Target, an alpha glucuronidase N-terminal domain-containing protein from Chitinophagaceae: MRIKAILFFLLCFTGYAKNYAQFITEVKGINTFSLSDAVICIDVNDAALVQKAAALLQQDIEMVTGKKLFISNKTPASSKTMIIIGTAENSALIKQLIQQKKISAGSIKNKWEGYQIQSIKNPFKGIDNALVLTGSDRRGTAFGVFELSKQIGVSPWYWWADVPVKKRPEIFVKANTFITC

Starting design, a 73-residue minibinder: SKAELYAILSKIADILEKLMEKLDKKIEKAEKEAKKHGATDKSKKKIKKLKDILQFLEHKFRPVMAMMFALQQ

Predicted structure:
Amino acid sequence: MRIKAILFFLLCFTGYAKNYAQFITEVKGINTFSLSDAVICIDVNDAALVQKAAALLQQDIEMVTGKKLFISNKTPASSKTMIIIGTAENSALIKQLIQQKKISAGSIKNKWEGYQIQSIKNPFKGIDNALVLTGSDRRGTAFGVFELSKQIGVSPWYWWADVPVKKRPEIFVKANTFITC
Amino acid sequence: SKAELYAILSKIADILEKLMEKLDKKIEKAEKEAKKHGATDKSKKKIKKLKDILQFLEHKFRPVMAMMFALQQ
Repeated sequence: MRIKAILFFLLCFTGYAKNYAQFITEVKGINTFSLSDAVICIDVNDAALVQKAAALLQQDIEMVTGKKLFISNKTPASSKTMIIIGTAENSALIKQLIQQKKISAGSIKNKWEGYQIQSIKNPFKGIDNALVLTGSDRRGTAFGVFELSKQIGVSPWYWWADVPVKKRPEIFVKANTFITC
Repeated sequence: SKAELYAILSKIADILEKLMEKLDKKIEKAEKEAKKHGATDKSKKKIKKLKDILQFLEHKFRPVMAMMFALQQ
């Protein structure tokens, strides 16, 4: 009983459940791309909540990596990596990716407060990689952003309980990432 | 229950979103007027007060949204 109980608790605390949808890593891998010089890209006409979620992500990434990423409404000229955040109905960037068949929003269609997170190559001319956060509505989009913040190490409880944040100078996205909720 | 707590938080979040959007618009209008006509001590104090209120609302909004997110996990 003691060995089985200890093993059960170790499985719960060693992050067995927390690794099921892990797409962020601290170690550069064969099929990863860095977020260290990414630009956060949003549509200014998307919901106000999406604008605020992007600003919160910028703060969370800065807290983890020490780098304050730019937030832009255009494809960046100086960076090859984008973090694209948008509501499927309202974001011109997301609509363009769907029209060009770079992503599909089918997994969140007809969901309330649903989101998907997908890494893609060559989202636009001159851009090598994107991590795309798409919501079915404004809250789903914000929840997708909070999932990314959680993955990089900012607990959703940080603001309630002053949970420490581990510094991670570099964070990488696994290529072929696709998660939905 | 979790569902009842989520519904309460959702209503609070809606109220906070609407208040923050209203303040954003008031601040934007006040800053535009100050640029057009020149800033005064009165206009600077008004803009600062509006920004302080907005910051207070944003400080309350994030933990509400974070709790809603955590309740869905």

The site has a charged side and an aromatic side. The binder's first helix sets acidic residues against the target's Lys52, Arg138 and Arg139. Its second helix covers the target's Phe143, Phe146, Trp157, Trp159 and Trp160 and reaches Asp60. All structures and outcomes here come from computation, not experiment. Each step alters the parent sequence, meaning the best binder so far.

Step 1 combines p.Glu17Asn, p.Met20Arg and p.Arg62Lys. In the parent sequence, Glu17 pairs with target Arg138 and Arg139, Met20 lies against target Lys52, and Arg62 pairs with target Asp60. Predicted affinity is far lower. The variant cannot be placed reliably, so its contacts offer no explanation.

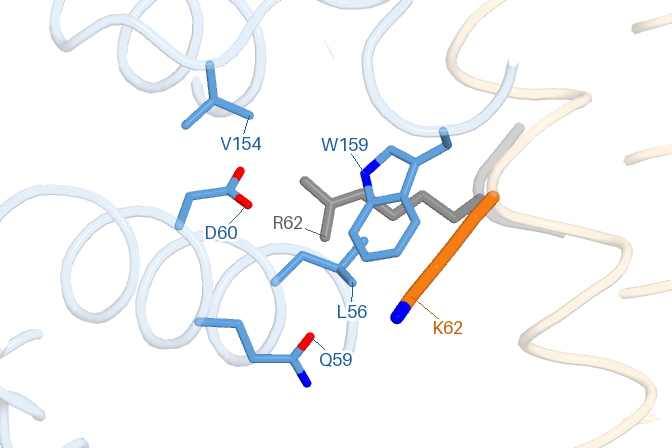
The p.Arg62Lys replacement overlaid on the parent pose, with the old side chain gray, the new one orange and target residues, including Leu56, Asp60 and Trp159, blue. The close-ups each come from a single predicted structure, whose polar contacts are dashed; some don't hold up in repeat predictions, and the text doesn't count them.

Step 2 makes p.Asp24Ser, p.Arg62Gln and p.Gln72Tyr, where the old residues meet target Lys52, Asp60 and Phe143, respectively. The variant is expected to keep about the affinity of the parent sequence, which is retained. Both salt bridges go, but Gln62 still touches target Trp159, and Tyr72 hydrogen-bonds to the target backbone at Glu113 and Cys181. Gains may offset losses, or these bridges may matter little.

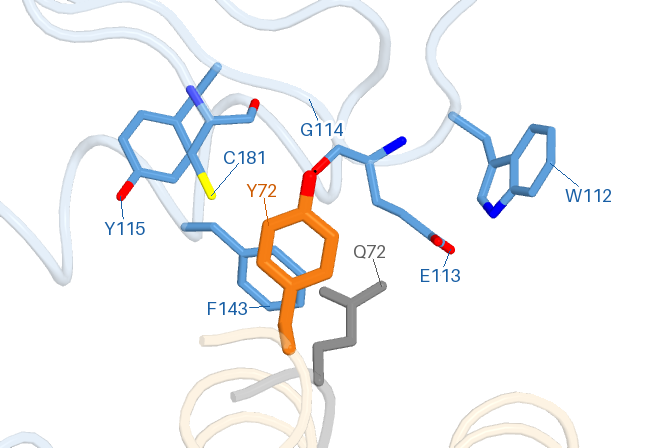
The p.Gln72Tyr replacement near target Glu113, Phe143 and Cys181.

Step 3 brings p.Ala13Arg, p.Glu21Met and p.Glu58Arg. Binder Ala13 grazes target Arg139, Glu21 rests on target Ala48, and Glu58 pairs with target Lys52. In summary, the prediction is a large setback. No dependable pose emerges; repulsion between the new arginines and the basic target surface is plausible but not isolated.

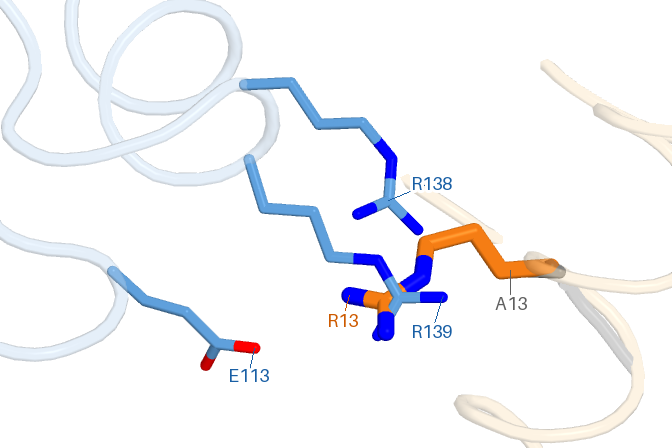
The p.Ala13Arg replacement overlaid on the parent pose, with target Glu113, Arg138 and Arg139.

Step 4 applies p.Glu17Gln alone, at the glutamate bridging target Arg138 and Arg139. Modelled affinity is lower than that of the parent sequence. Gln17 only brushes target Leu49 and Arg138. Because glutamine is about the size of glutamate but neutral, the missing charge is the likely cause.

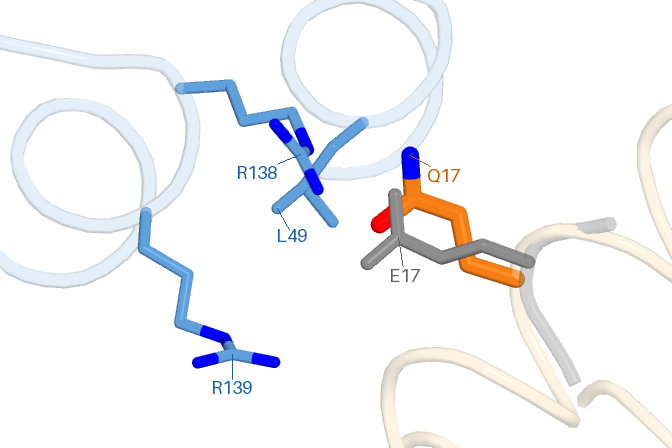
The p.Glu17Gln replacement beside target Leu49, Arg138 and Arg139.

Step 5, p.Asp24Pro, changes a salt-bridge partner of target Lys52. The variant is predicted to bind about as well as the parent sequence, which stays. Pro24 makes no lasting target contact. As in step 2, this bridge appears dispensable, perhaps because binder Glu58 also pairs with that lysine.

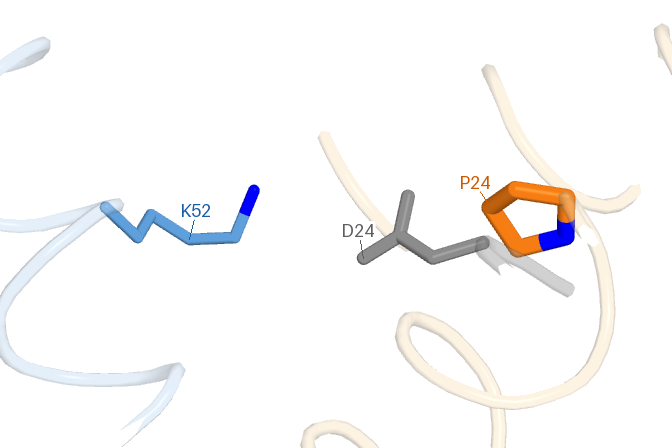
The p.Asp24Pro replacement with target Lys52.

Step 6 introduces p.Ala70Pro near the end of the second helix, where alanine rests on target Trp157. The computed verdict is a large improvement, and this variant becomes the parent sequence. The binder shifts: Pro70 meets target Tyr16, Phe56 reaches target Trp159, and Glu58 settles against target Lys52 and Leu56, while binder Tyr6 and Arg62 give up some packing. Proline's rigid ring suits an aromatic face and may reshape the helix end, so the benefit probably involves the whole new seating.

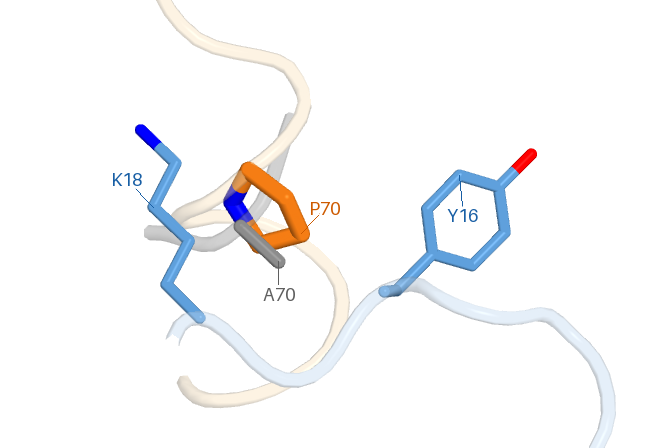
The p.Ala70Pro replacement near target Tyr16 and Lys18, with the earlier binder overlaid on the variant's pose.

Step 7 combines p.Ser10Met, p.Glu17His and p.Met67Arg. Binder Ser10 hydrogen-bonds to target Arg139, Glu17 bridges both target arginines, and Met67 lies on target Trp157. Predicted affinity falls far below that of the parent sequence. There is no trustworthy pose to inspect. Losing the Glu17 charge probably contributes, given step 4, but the other replacements may also hurt.

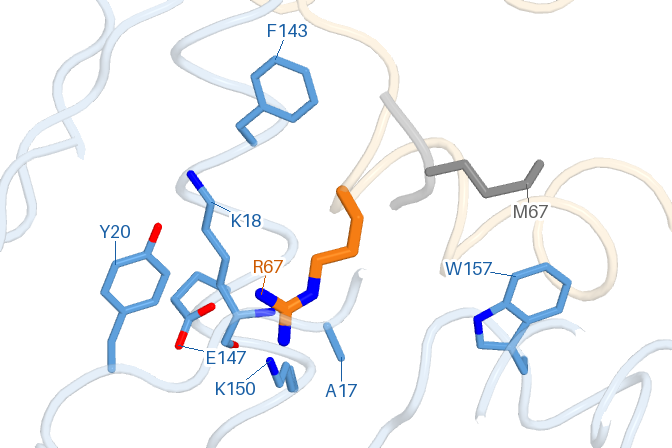
The p.Met67Arg replacement overlaid on the parent pose, with target residues including Lys18, Lys150 and Trp157.

Step 8, p.Phe69Gln, replaces a ring lodged among target Lys18, Tyr20, Tyr115, Phe143 and Cys181. The variant is expected to hold roughly the same affinity and is not carried forward. Gln69 keeps only target Phe143, suggesting that the ring's broad contact brings little net benefit.

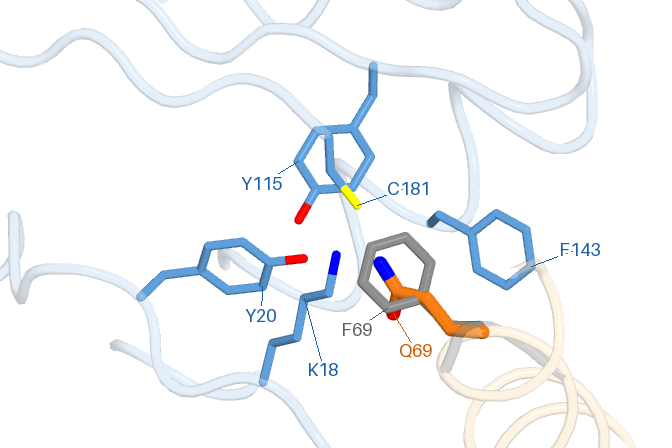
The p.Phe69Gln replacement among target Lys18, Tyr20, Tyr115, Phe143 and Cys181.

Step 9 makes p.Glu21Arg, where the first helix passes target Ala48. The predicted change is neutral, and the parent sequence stands. Arg21 touches the same alanine. Tolerance of reversed charge suggests a contact made by the side chain's hydrocarbon stem.

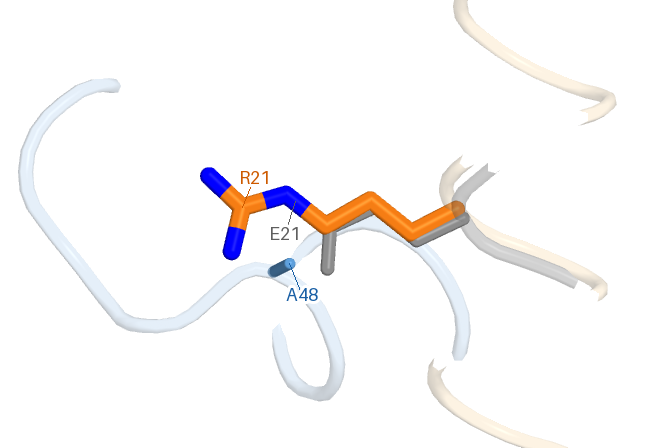
The p.Glu21Arg replacement beside target Ala48.

Step 10 applies p.Ala13Glu to a residue just within reach of target Arg139. Computed affinity is about the same, and the replacement is not kept. Glu13 forms a salt bridge with that arginine while binder Glu17 loses its own, so the extra acid seems merely to exchange one pairing for another.

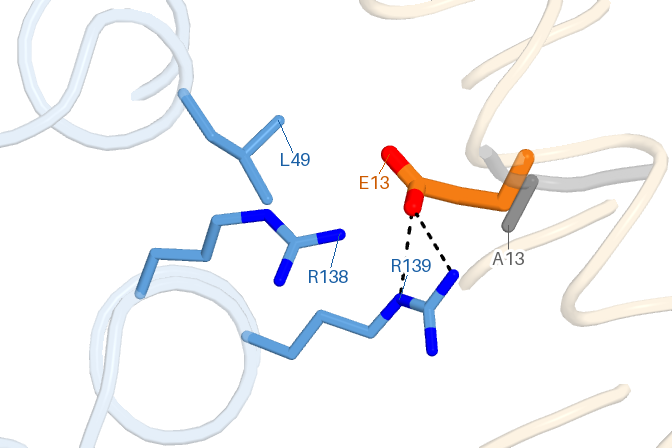
The p.Ala13Glu replacement with target Leu49, Arg138 and Arg139.

Step 11, p.Arg62Gly, changes a residue that now pairs with target Asp60 and lies against target Phe146 and Pro156. The variant is predicted to lose much of its affinity. Gly62 only skims target Trp159 and Trp160, the pose moves, and binder Met20 and Glu21 lose their packing. Since glutamine is tolerated in step 2, albeit in another background, lost bulk and glycine's helix-loosening flexibility may matter alongside charge.

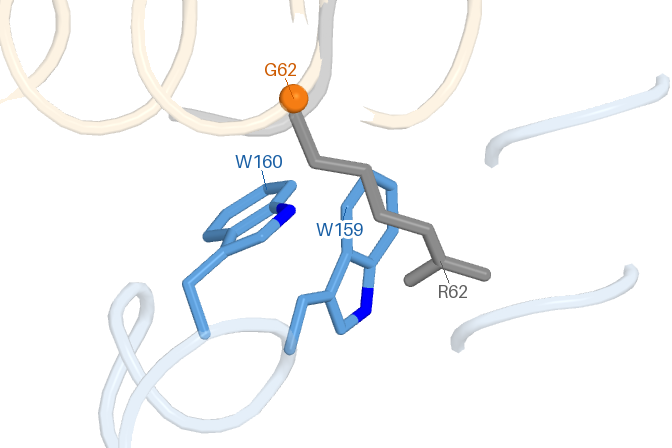
The p.Arg62Gly replacement near target Trp159 and Trp160, with the earlier binder overlaid on the variant's pose.

Step 12 combines p.Lys60Leu, p.Pro63Gly and p.Phe69His in the second helix. Binder Lys60 touches target Trp160, Pro63 touches target Trp157, and Phe69 occupies the pocket around target Tyr20 and Tyr115. Overall, the prediction is an improvement, and all three enter the parent sequence. Leu60 stays on target Trp160, Gly63 nearly releases target Trp157 as binder Ala66 takes it up, and His69 hydrogen-bonds to target Tyr115 while touching Tyr20 and Phe143. Leucine may suit the tryptophan face, and histidine offers a ring with a polar edge, but no replacement can be credited alone.

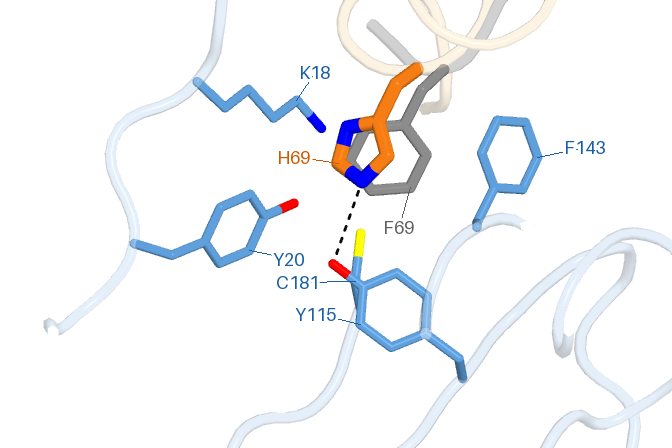
The p.Phe69His replacement among target Lys18, Tyr20, Tyr115, Phe143 and Cys181.

Step 13 brings p.Ala13Gln, p.Met65Gln and p.His69Tyr. Binder Ala13 sits near target Arg139, Met65 nestles among target Arg139, Ala142, Phe143 and Phe146, and His69 bonds to target Tyr115. Modelled affinity is lower than that of the parent sequence. Gln13 reaches the arginine, Gln65 keeps only the phenylalanines, and Tyr69 touches target Lys18, Tyr20 and Cys181 without the hydrogen bond. That lost bond, or a polar amide in a greasy patch, could account for the decline.

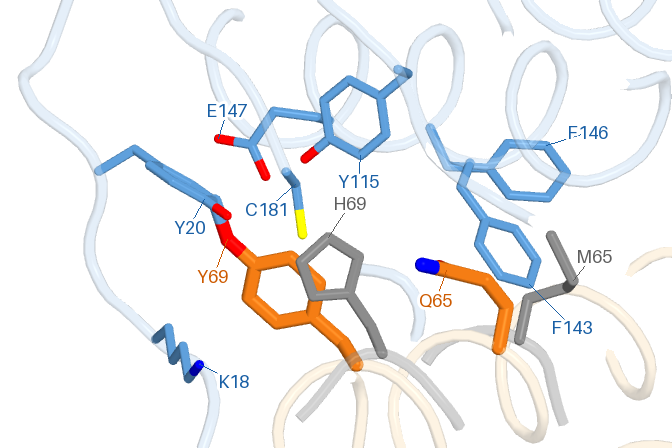
The p.His69Tyr and p.Met65Gln replacements with target residues including Tyr20, Tyr115, Phe143 and Phe146.

Step 14 makes p.Tyr6His, p.Ser10Ala and p.Glu21Tyr along the first helix, where the old residues contact target Glu113, Arg139 and Ala48, respectively. The variant is expected to roughly match the affinity of the parent sequence, which remains in place. His6 preserves a hydrogen bond to the glutamate, Ala10 loses the one to the arginine, and Tyr21 still rests on the alanine. These positions appear fairly permissive.

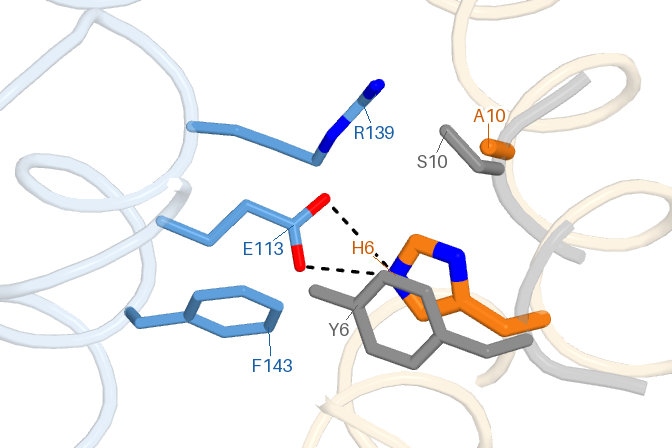
The p.Tyr6His and p.Ser10Ala replacements with target Glu113, Arg139 and Phe143.

Step 15, p.Gln55Arg, alters a second-helix residue lying against target Trp159. The computed result is neutral, and the replacement is not adopted. Arg55 scarcely reaches the ring, so this contact is probably peripheral.

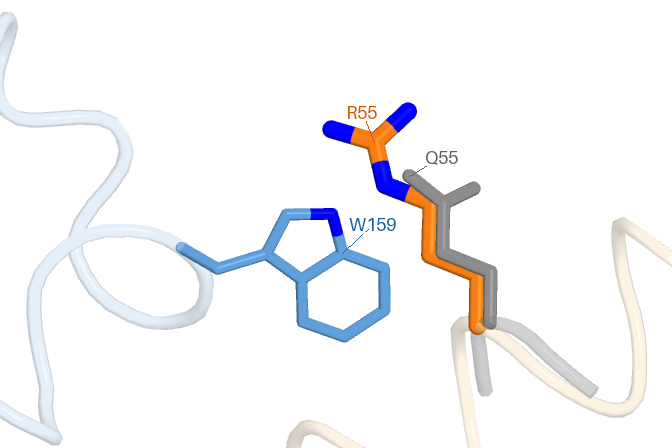
The p.Gln55Arg replacement beside target Trp159.

Step 16 combines p.Glu17Lys, p.Gln55Ala and p.Pro70Leu, whose original residues engage the target's arginine pair, Trp159 and Tyr16, respectively. Predicted affinity is lower than that of the parent sequence. Lys17 forms neither salt bridge, Ala55 has no stable partner, and Leu70 lies on target Phe13 instead. Binder Asp14 also loses its bridge to target Arg138. Charge reversal at position 17 is a likely contributor, though not isolated here.

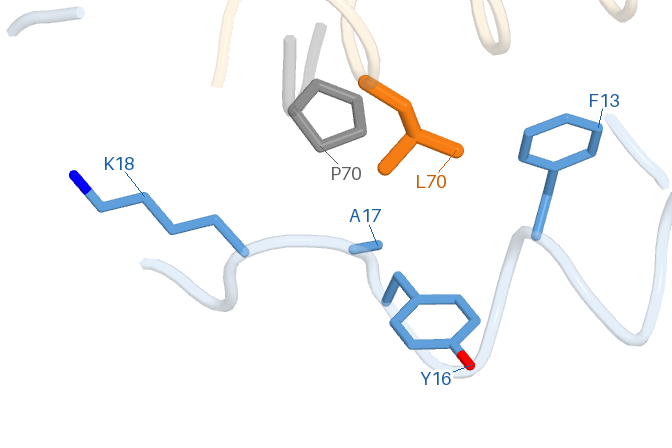
The p.Pro70Leu replacement near target Phe13, Tyr16, Ala17 and Lys18.

Step 17 brings p.Glu58Pro, p.His59Trp and p.Arg62Tyr. Binder Glu58 and Arg62 pair with target Lys52 and Asp60, while His59 lies along target Tyr158, Trp159 and Trp160. The variant is predicted to lose a great deal of affinity. Both salt bridges vanish, Trp59 lacks the contact with target Trp160, and binder Pro70 leaves target Tyr16. Tyr62 packs widely and hydrogen-bonds to the target backbone at Lys150 and Val154, apparently without compensating. A proline within the helix and two bulkier rings may disturb the fit.

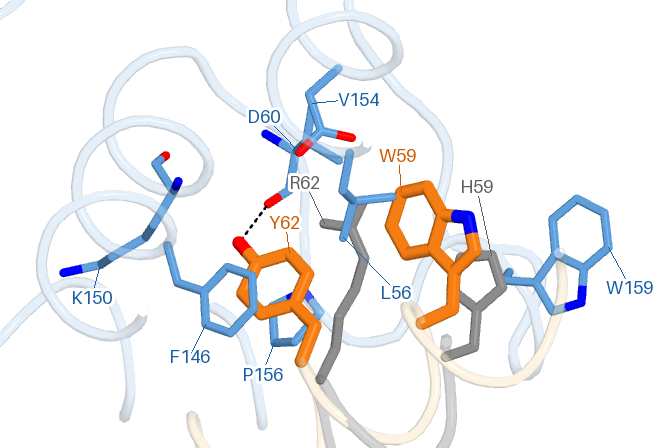
The p.Arg62Tyr and p.His59Trp replacements with target residues including Leu56, Asp60, Phe146 and Trp159.

The best design is that of step 12, which carries p.Lys60Leu, p.Pro63Gly, p.Phe69His and p.Ala70Pro and is predicted to bind far better than the start.

Final sequence: SKAELYAILSKIADILEKLMEKLDKKIEKAEKEAKKHGATDKSKKKIKKLKDILQFLEHLFRGVMAMMHPLQQ

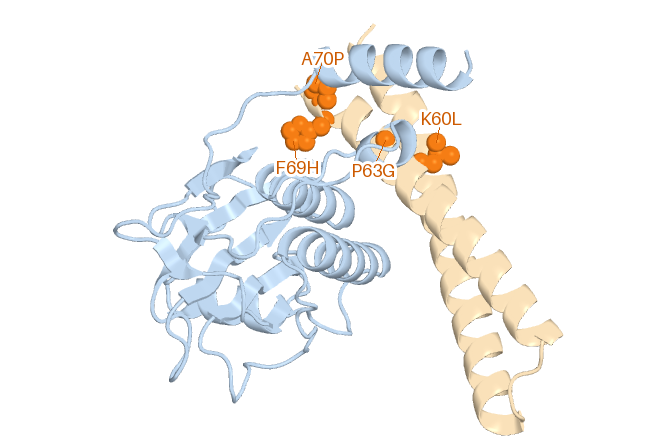
The final complex, with the target pale blue, the binder pale orange and side chains that differ from the start as orange spheres.

The predictions favor a first helix that presents acids to target Arg138 and Arg139. Binder Glu17 has the clearest support, since every variant without it fares worse. Binder Asp14 makes similar bridges but is untested, and a further acid at position 13 adds no evident benefit.

On the second helix, they favor Pro70 against target Tyr16, the only replacement to help on its own, and a long polar side chain at position 62, with arginine facing target Asp60 the best-supported choice. Binder Leu60, Gly63 and His69 are favored as a set, with nonpolar contact at target Trp160 and a hydrogen bond to target Tyr115. Binder Glu58 at target Lys52, His59 along the target's tryptophans and Met65 on its phenylalanines look worth keeping, although that evidence comes from combined replacements.

Binder positions 6, 10, 21, 24 and 55 leave room for variation. The predictions argue against neutral or positive residues at 17 and glycine at 62 and, less certainly, against arginines at 13 and 58 together, a polar residue at 65, or proline at 58 combined with bulky rings at 59 and 62.